Student: The target is a DUF448 domain-containing protein from a Clostridiales bacterium.

Target sequence: MTGKKVPMRTCIACRACKEKKDLLRIVKTNEGIVPDASGKLSGRGAYVCYDSVCVAKMKKTKALNRAFSCDVPESVYDGIEEAIKSENKS

Starting antibody Fv: VH: EVQLVESGGGLVQPGGSLRLSCAASGFTVYYYDMHWVRQAPGKGLEWVARIYPAFGVTRYADSVKGRFTISADTSKNTAYLQMNSLRAEDTAVYYCSRTKGVRPNGLPVWGQGTLVTVSS VL: DIQMTQSPSSLSASVGDRVTITCRASQDIDNALAWYQQKPGKAPKLLIYSATTLQSGVPSRFSGSRSGTDFTLTISSLQPEDFATYYCQQLLLLPYTFGQGTKVEIK

Predicted complex (target, then binder):
């Protein structure tokens, strides 16, 4: 039977609902804020489209600060932006 | 418990290359902004480079862009500064340093420094 | 680039004096400022972070304050071990510039 559900998540910037595999997951762990390509890291997750418009909006609004309830390092936002650029060029 | 130990400094001719290492203990470099800061003899402090290893994002001072590369090897818990096309003005003690974690505006952890001398 | 103008460049003071060092940013940096102490031949030591917060293990005679783009490090009663050079650093925008330093000499 076709009862397997495809996991869906909402982009933090544009609120589009997409398959989890099509979004970049960012996790706040007890140690720090990291990307999660596997989808298996424990912690509070946030998701963003591989789209420069979404990333720009997320940086401008500091959306991760709200989602993680902390001041998020500029390096995290820069890293997400660079990850999106790298993925889109390939 | 938290420590940074720099190594790899030495005497090098202009145009030469050197790789500095910053071995970390007591914490995992993957989760922190790691910095290189230098100090020319008798001079003030100058920020050089930053890496956030979890994302691989790097940033550089204009004086070193294109010549220096900061990197990290999380399996060895070590940050690196590859210095190419060295010039006399790169002569300095090089320190590695770490941020306080999530967004404190300061560098609480420093190594002892390693001296790089660029001289004919 | 954000310029950090530190004053004075040097000073001499007696044990027990109140010492004030100022750092002016060329533009708004919010509270993204740190103060460091450096003794000869040693790495810098963080004293104050986020403009006003005392780093763990730093004596309470050290304090930081902010008024707009003017930042102040105060040593309320100078001790012999406070002979050092002091630096401010902004950490808001790249490059993370330092002030030129203030050398404190004990008479």
């Amino acid at each position: 039977m076709t009862g397997k559900k495809v996991p869906m998540r909402t982009c933090i910037a544009c609120r589009a609902c997409k398959e989890k595999k099509d979004l970049l997951r960012i996790v706040k762990t007890n140690e720090g804020i990291v990307p999660d390509a596997s989808g298996k890291l424990s912690g509070r997750g946030a998701y963003v489209c591989y789209d420069s418009v979404c990333v720009a909006k997320m940086k401008k609004t500091k959306a991760l600060n709200r989602a993680f309830s902390c001041d998020v390092p500029e390096s995290v936002y820069d890293g997400i932006e660079e990850a999106i650029k790298s993925e889109n060029k390939s | 418990e938290v420590q940074l130990v720099e190594s790899g400094g030495g005497l090098v001719q202009p145009g030469g290359s050197l790789r500095l290492s910053c071995a970390a203990s007591g914490f995992t470099v993957y989760y922190y902004d790691m910095h290189w800061v230098r100090q020319a003899p008798g001079k003030g402090l100058e920020w050089v480079a930053r890496i956030y290893p979890a994302f691989g994002v790097t940033r550089y001072a204009d004086s070193v862009k294109g010549r220096f590369t900061i990197s990290a090897d999380t399996s060895k818990n070590t940050a690196y500064l590859q210095m190419n096309s060295l010039r006399a003005e790169d002569t300095a003690v090089y320190y590695c340093s770490r941020t306080k974690g999530v967004r404190p505006n300061g560098l609480p952890v420093w190594g002892q420094g390693t001296l790089v001398t660029v001289s004919s | 680039d954000i310029q950090m103008t530190q004053s004075p460049s040097s000073l001499s003071a007696s044990v027990g004096d109140r010492v004030t060092i100022t750092c002016r940013a060329s533009q708004d940096i919010d509270n993204a400022l740190a103060w460091y102490q450096q003794k000869p031949g040693k790495a810098p030591k963080l004293l104050i972070y986020s403009a006003t917060t005392l780093q763990s293990g730093v004596p309470s005679r050290f304090s930081g304050s902010r008024s707009g783009t003017d930042f102040t490090l105060t040593i309320s009663s100078l001790q012999p071990e406070d002979f050092a050079t002091y630096y401010c650093q902004q950490l808001l925008l790249l490059p993370y510039t330092f002030g030129q330093g203030t050398k404190v000499e004990i008479k």

All structures and binding effects here are computed, not measured.

Numbering each chain sequentially, what does HC R103H do in CDR-H3?

Tutor: It ranks higher and becomes the incumbent. HC Arg103 lay against target Asp71 and Val72 and hydrogen-bonded to the Val72 backbone, but its positive charge sat near target Lys62. Histidine only grazes Asp71. Relief from that repulsion may outweigh the lost contacts.

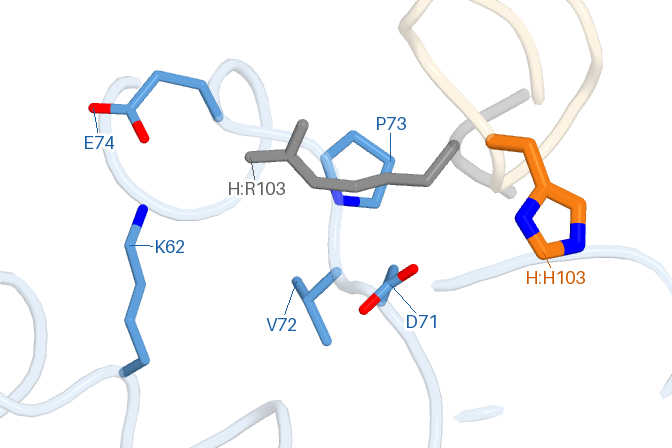
HC R103H near target Lys62, Asp71 and Val72, with the old side chain gray, the new one orange and target residues blue. The close-ups each come from a single predicted structure, whose polar contacts are dashed; some don't hold up in repeat predictions, and the text doesn't count them.

Student: What about HC Y52D, A54L and R59P, in CDR-H2?

Tutor: Computed binding drops sharply, and the complex cannot be modelled reliably. HC Tyr52 hydrogen-bonded to the target's Ile33 backbone, HC Ala54 touched Val34, and HC Arg59 formed salt bridges with Asp78 and Glu82. Proline cannot replace that charge, but no single substitution can be blamed.

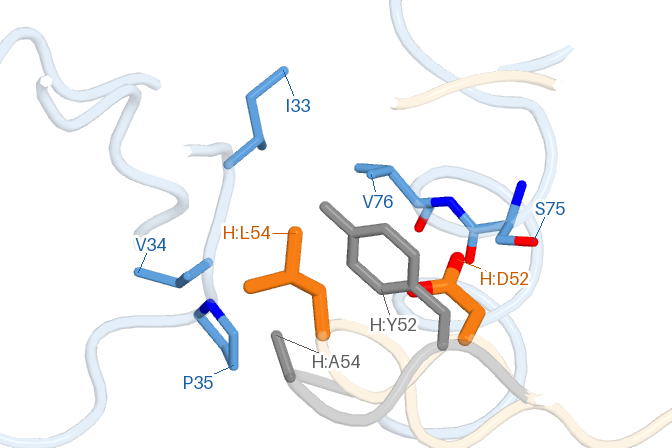
HC A54L and Y52D laid onto the earlier pose, near target Ile33, Val34 and Ser75.

Student: And LC A32K, in CDR-L1?

Tutor: It ranks lower. The alanine had no stable contact, while lysine forms a salt bridge with target Asp71, and HC Pro104 gains contact with target Pro73. These gains do not explain the decline.

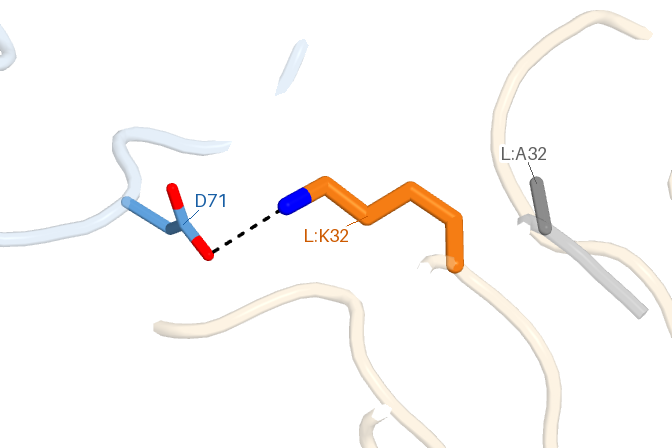
LC A32K beside target Asp71.

Student: How does HC Y52I fare?

Tutor: It is a much poorer predicted binder. Isoleucine keeps contact with target Ser75 but loses Val76 and the hydrogen bond to the Ile33 backbone. The pose shifts, and HC Arg50 loses its bonds to target Ser75 and Asp78. Tyrosine's long ring and hydroxyl probably help hold the antibody in position.

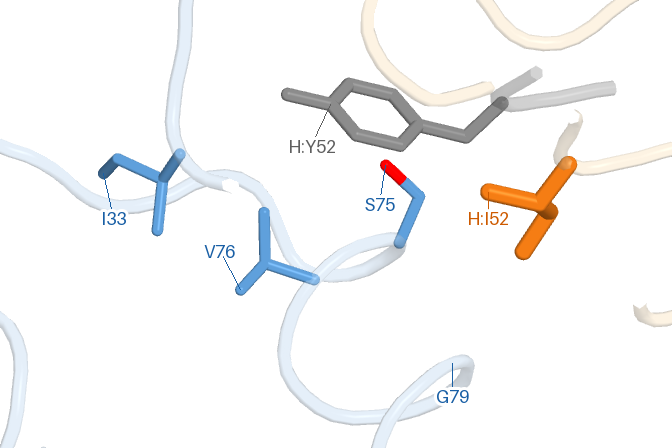
HC Y52I with target Ile33, Ser75 and Val76.

Student: What happens with HC V102L, in CDR-H3?

Tutor: Computed binding goes up, so it joins R103H in the incumbent. Valine only brushed target Asp71 and Pro73, whereas the longer leucine settles against target Gly32 and Ile33. That nonpolar contact seems to outweigh the loss of HC Arg50's hydrogen bond to target Ser75.

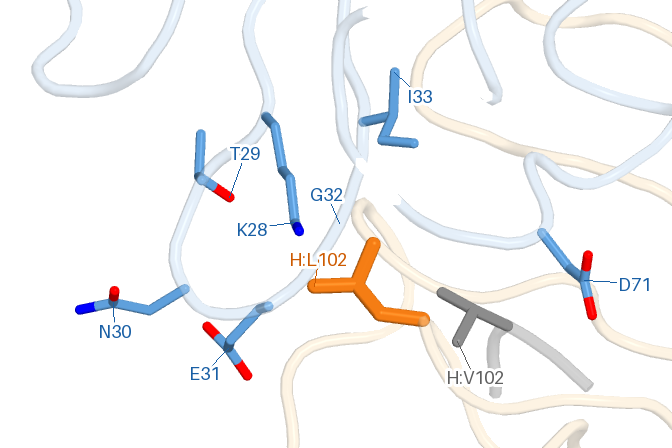
HC V102L with target Gly32, Ile33 and Asp71.

Student: Next, HC Y52H and F55D with LC Y96L?

Tutor: This design ranks far lower, with no dependable pose. HC Phe55 covered a largely nonpolar patch of target Ile26, Val34, Pro35, Val76, Gly79 and Ile80, where a charged aspartate would likely be costly. But HC Tyr52 goes too, as does the LC Tyr96 hydroxyl that bonded to target Glu74, so the cause stays unresolved.

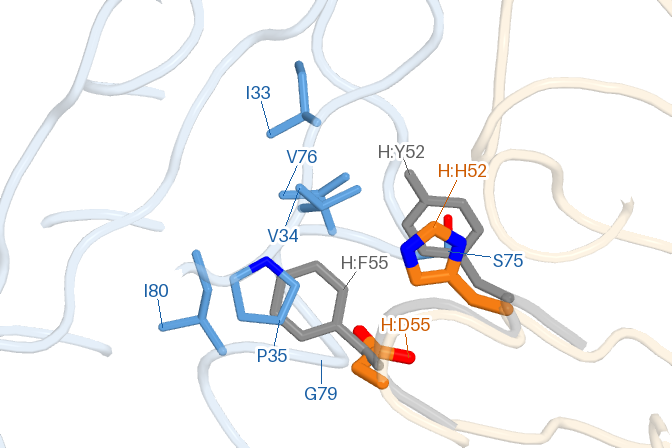
HC F55D and Y52H laid onto the earlier pose, near target Ile33, Val34, Val76 and Ile80.

Student: What of HC Y31H, R50L and Y52M?

Tutor: Together they are predicted to be very harmful, and the placement is uncertain. HC Tyr31, in CDR-H1, rested on target Glu31 and Val34, while HC Arg50, in CDR-H2, paired with target Glu74 and Asp78. Leucine cannot form those salt bridges, and methionine lacks Tyr52's hydroxyl; either loss could contribute.

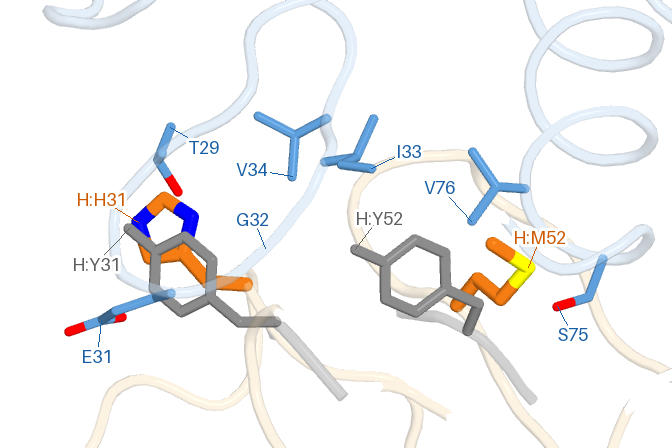
HC Y52M and Y31H near target Glu31, Ile33, Val34 and Ser75.

Student: And HC R50T and G101A with LC Y96F?

Tutor: Computed binding falls steeply, leaving no trustworthy pose. HC Gly101 only skimmed target Pro73. The other substitutions remove the charge and the hydroxyl that both engaged target Glu74, which may leave that acid without partners, though their effects are not separated.

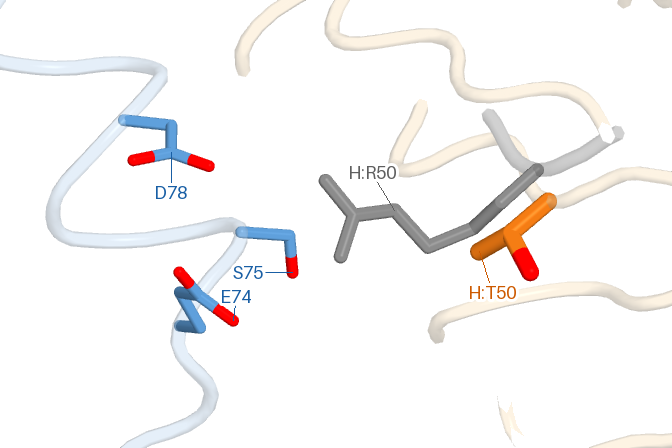
HC R50T near target Glu74, Ser75 and Asp78.

Student: What does HC Y31L do alone?

Tutor: It ranks far lower. Leucine touches target Glu31 and Gly32 but loses Val34, while HC Arg50 regains its hydrogen bond to target Ser75. Tyrosine's broad ring may fit this surface better, although so modest a contact change hardly explains the size of the drop.

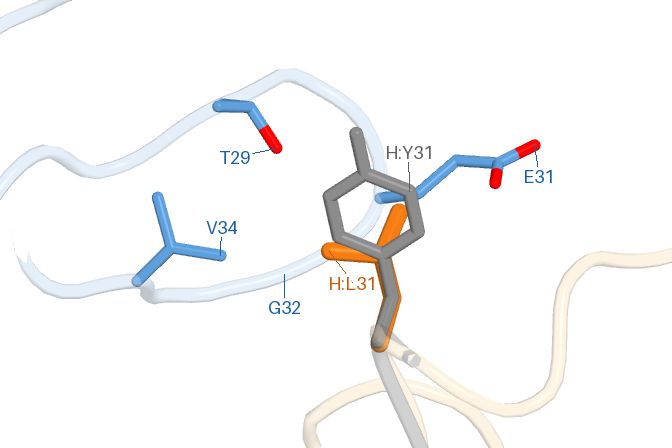
HC Y31L with target Glu31, Gly32 and Val34.

Student: How about HC Y30F, Y31W and F55Y?

Tutor: The result is a far poorer predicted binder whose pose is unreliable. All the original rings touched target Val34. The replacements are still aromatic, but tryptophan is bulkier, and tyrosine brings a hydroxyl to Phe55's nonpolar patch. Aromatic character alone appears insufficient.

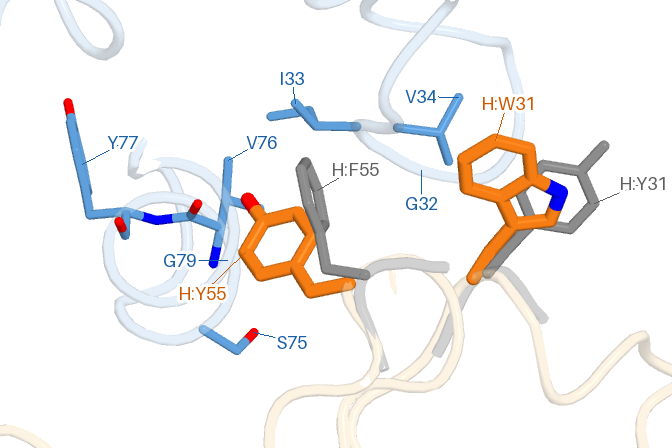
HC F55Y and Y31W laid onto the earlier pose, near target Gly32, Val34 and Val76.

Student: And HC Y31H, Y32A and A54G?

Tutor: Computed binding goes down a long way. HC His31 keeps target Glu31 and Val34, adds Thr29, and hydrogen-bonds to Glu31, as HC Thr28 now does. However, HC Ala32 loses a faint touch on Glu31, and HC Gly54 only grazes Val34 and Pro35. HC Val57 and Arg59 also lose close contact with target Asp78. The new bonds may not make up for a looser CDR-H2.

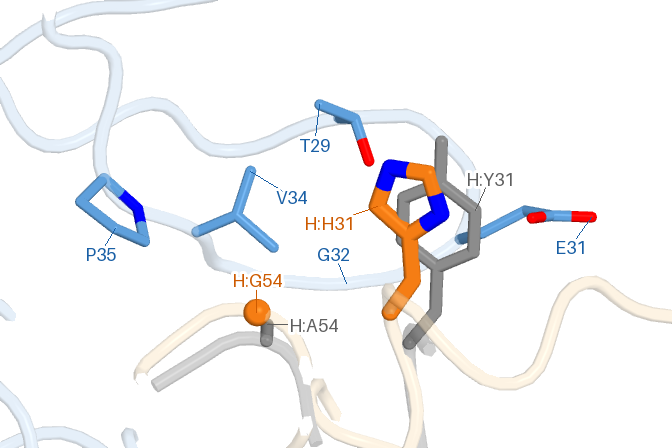
HC Y31H and A54G with target Thr29, Glu31, Val34 and Pro35.

Student: What about LC A32K, now that HC Leu102 is present?

Tutor: It ranks far below the incumbent. The alanine again had no stable contact, and this time the complex is too uncertain to say where lysine goes, so contacts offer no explanation.

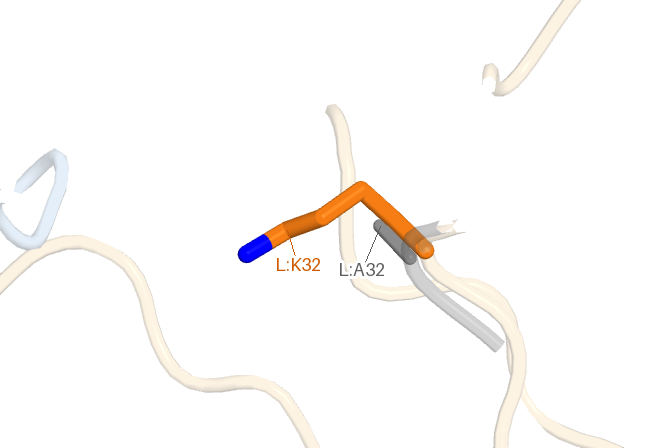
LC A32K laid onto the earlier pose, with no target residue close enough to draw.

Student: And LC A32K with LC L93G and HC T99S?

Tutor: The combination is predicted to be helpful and becomes the incumbent. None of the old residues had a stable target contact. Now LC Lys32 forms a salt bridge with target Asp71, LC Gly93 in CDR-L3 lightly touches target Glu74, and HC Val57 gains target Glu82. HC Ser99 in CDR-H3 still makes no lasting contact. Since lysine alone ranked lower, the smaller side chains may let the loops accommodate it, but no substitution earns the credit individually.

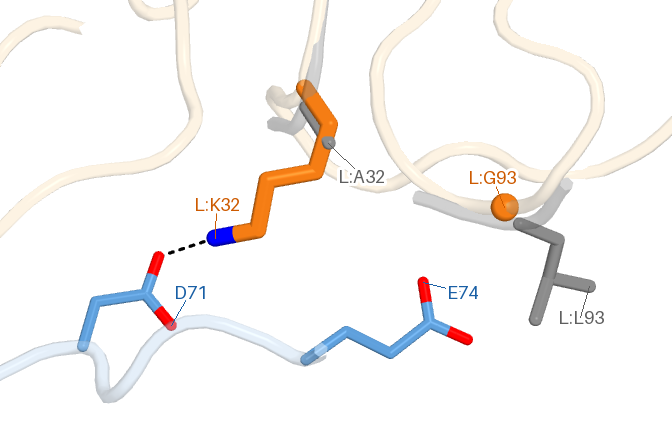
LC A32K and L93G with target Asp71 and Glu74.

Student: What comes of HC R50P, V57L and N105L?

Tutor: They rank far lower, without a credible pose. HC Val57 lay along target Asp78, Gly79 and Glu82, and HC Asn105 brushed target Asp71. Proline removes HC Arg50's salt bridges and could distort the backbone, a plausible but unisolated cause.

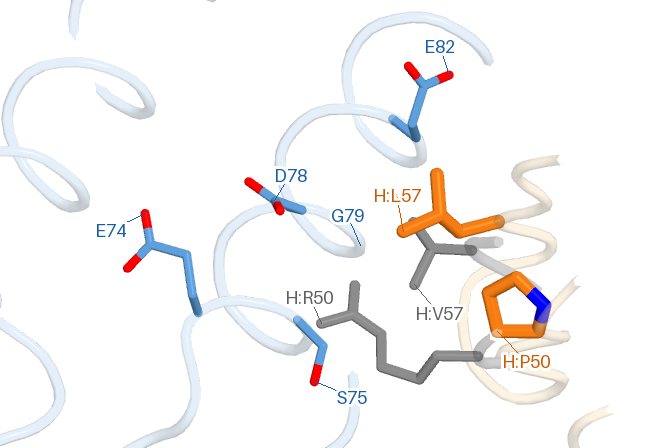
HC V57L and R50P near target Glu74, Asp78, Gly79 and Glu82.

Student: And HC Y30F, Y31P and Y32L?

Tutor: They are predicted to be strongly harmful, and the binding position is unclear. These CDR-H1 tyrosines together covered target Glu31, Gly32 and Val34, with HC Tyr32 hydrogen-bonding to Glu31. Leucine cannot supply that bond, and proline may reshape the loop.

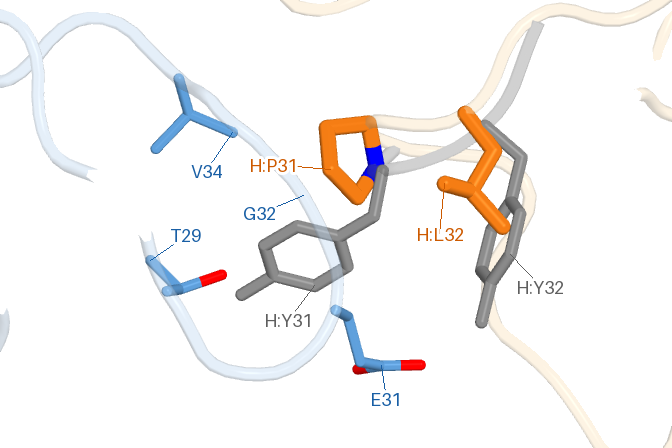
HC Y31P and Y32L laid onto the earlier pose, near target Glu31, Gly32 and Val34.

Student: Which design is best overall?

Tutor: The one carrying HC T99S, V102L and R103H with LC A32K and L93G. It ranks far above the start, with a confidently predicted interface.

Final sequence: VH: EVQLVESGGGLVQPGGSLRLSCAASGFTVYYYDMHWVRQAPGKGLEWVARIYPAFGVTRYADSVKGRFTISADTSKNTAYLQMNSLRAEDTAVYYCSRSKGLHPNGLPVWGQGTLVTVSS VL: DIQMTQSPSSLSASVGDRVTITCRASQDIDNKLAWYQQKPGKAPKLLIYSATTLQSGVPSRFSGSRSGTDFTLTISSLQPEDFATYYCQQLLGLPYTFGQGTKVEIK

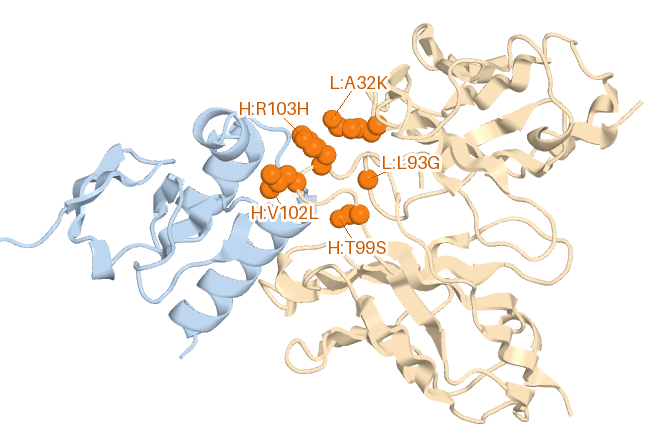
The final complex, with the target pale blue, the binder pale orange and side chains that differ from the start as orange spheres.

Student: So what does this target want from a binder?

Tutor: The predictions favor tyrosine at HC 52, reaching the target's Ile33 backbone, and at HC 31, over target Glu31 and Val34. They also favor leucine at HC 102 against target Gly32 and Ile33, and histidine over arginine at HC 103, where arginine sits near target Lys62.

Other positions were changed only in groups, so their support is less direct. HC Phe55 covers the nonpolar patch, HC Arg50 and Arg59 supply positive charge for target Glu74, Asp78 and Glu82, and HC Tyr32 and LC Tyr96 offer hydrogen bonds to target Glu31 and Glu74, respectively. LC Lys32 is favored only alongside LC Gly93 and HC Ser99.

The predictions argue against aliphatic replacements for HC Tyr31 or Tyr52, against combinations that strip those arginines, and against assuming that an added salt bridge will help.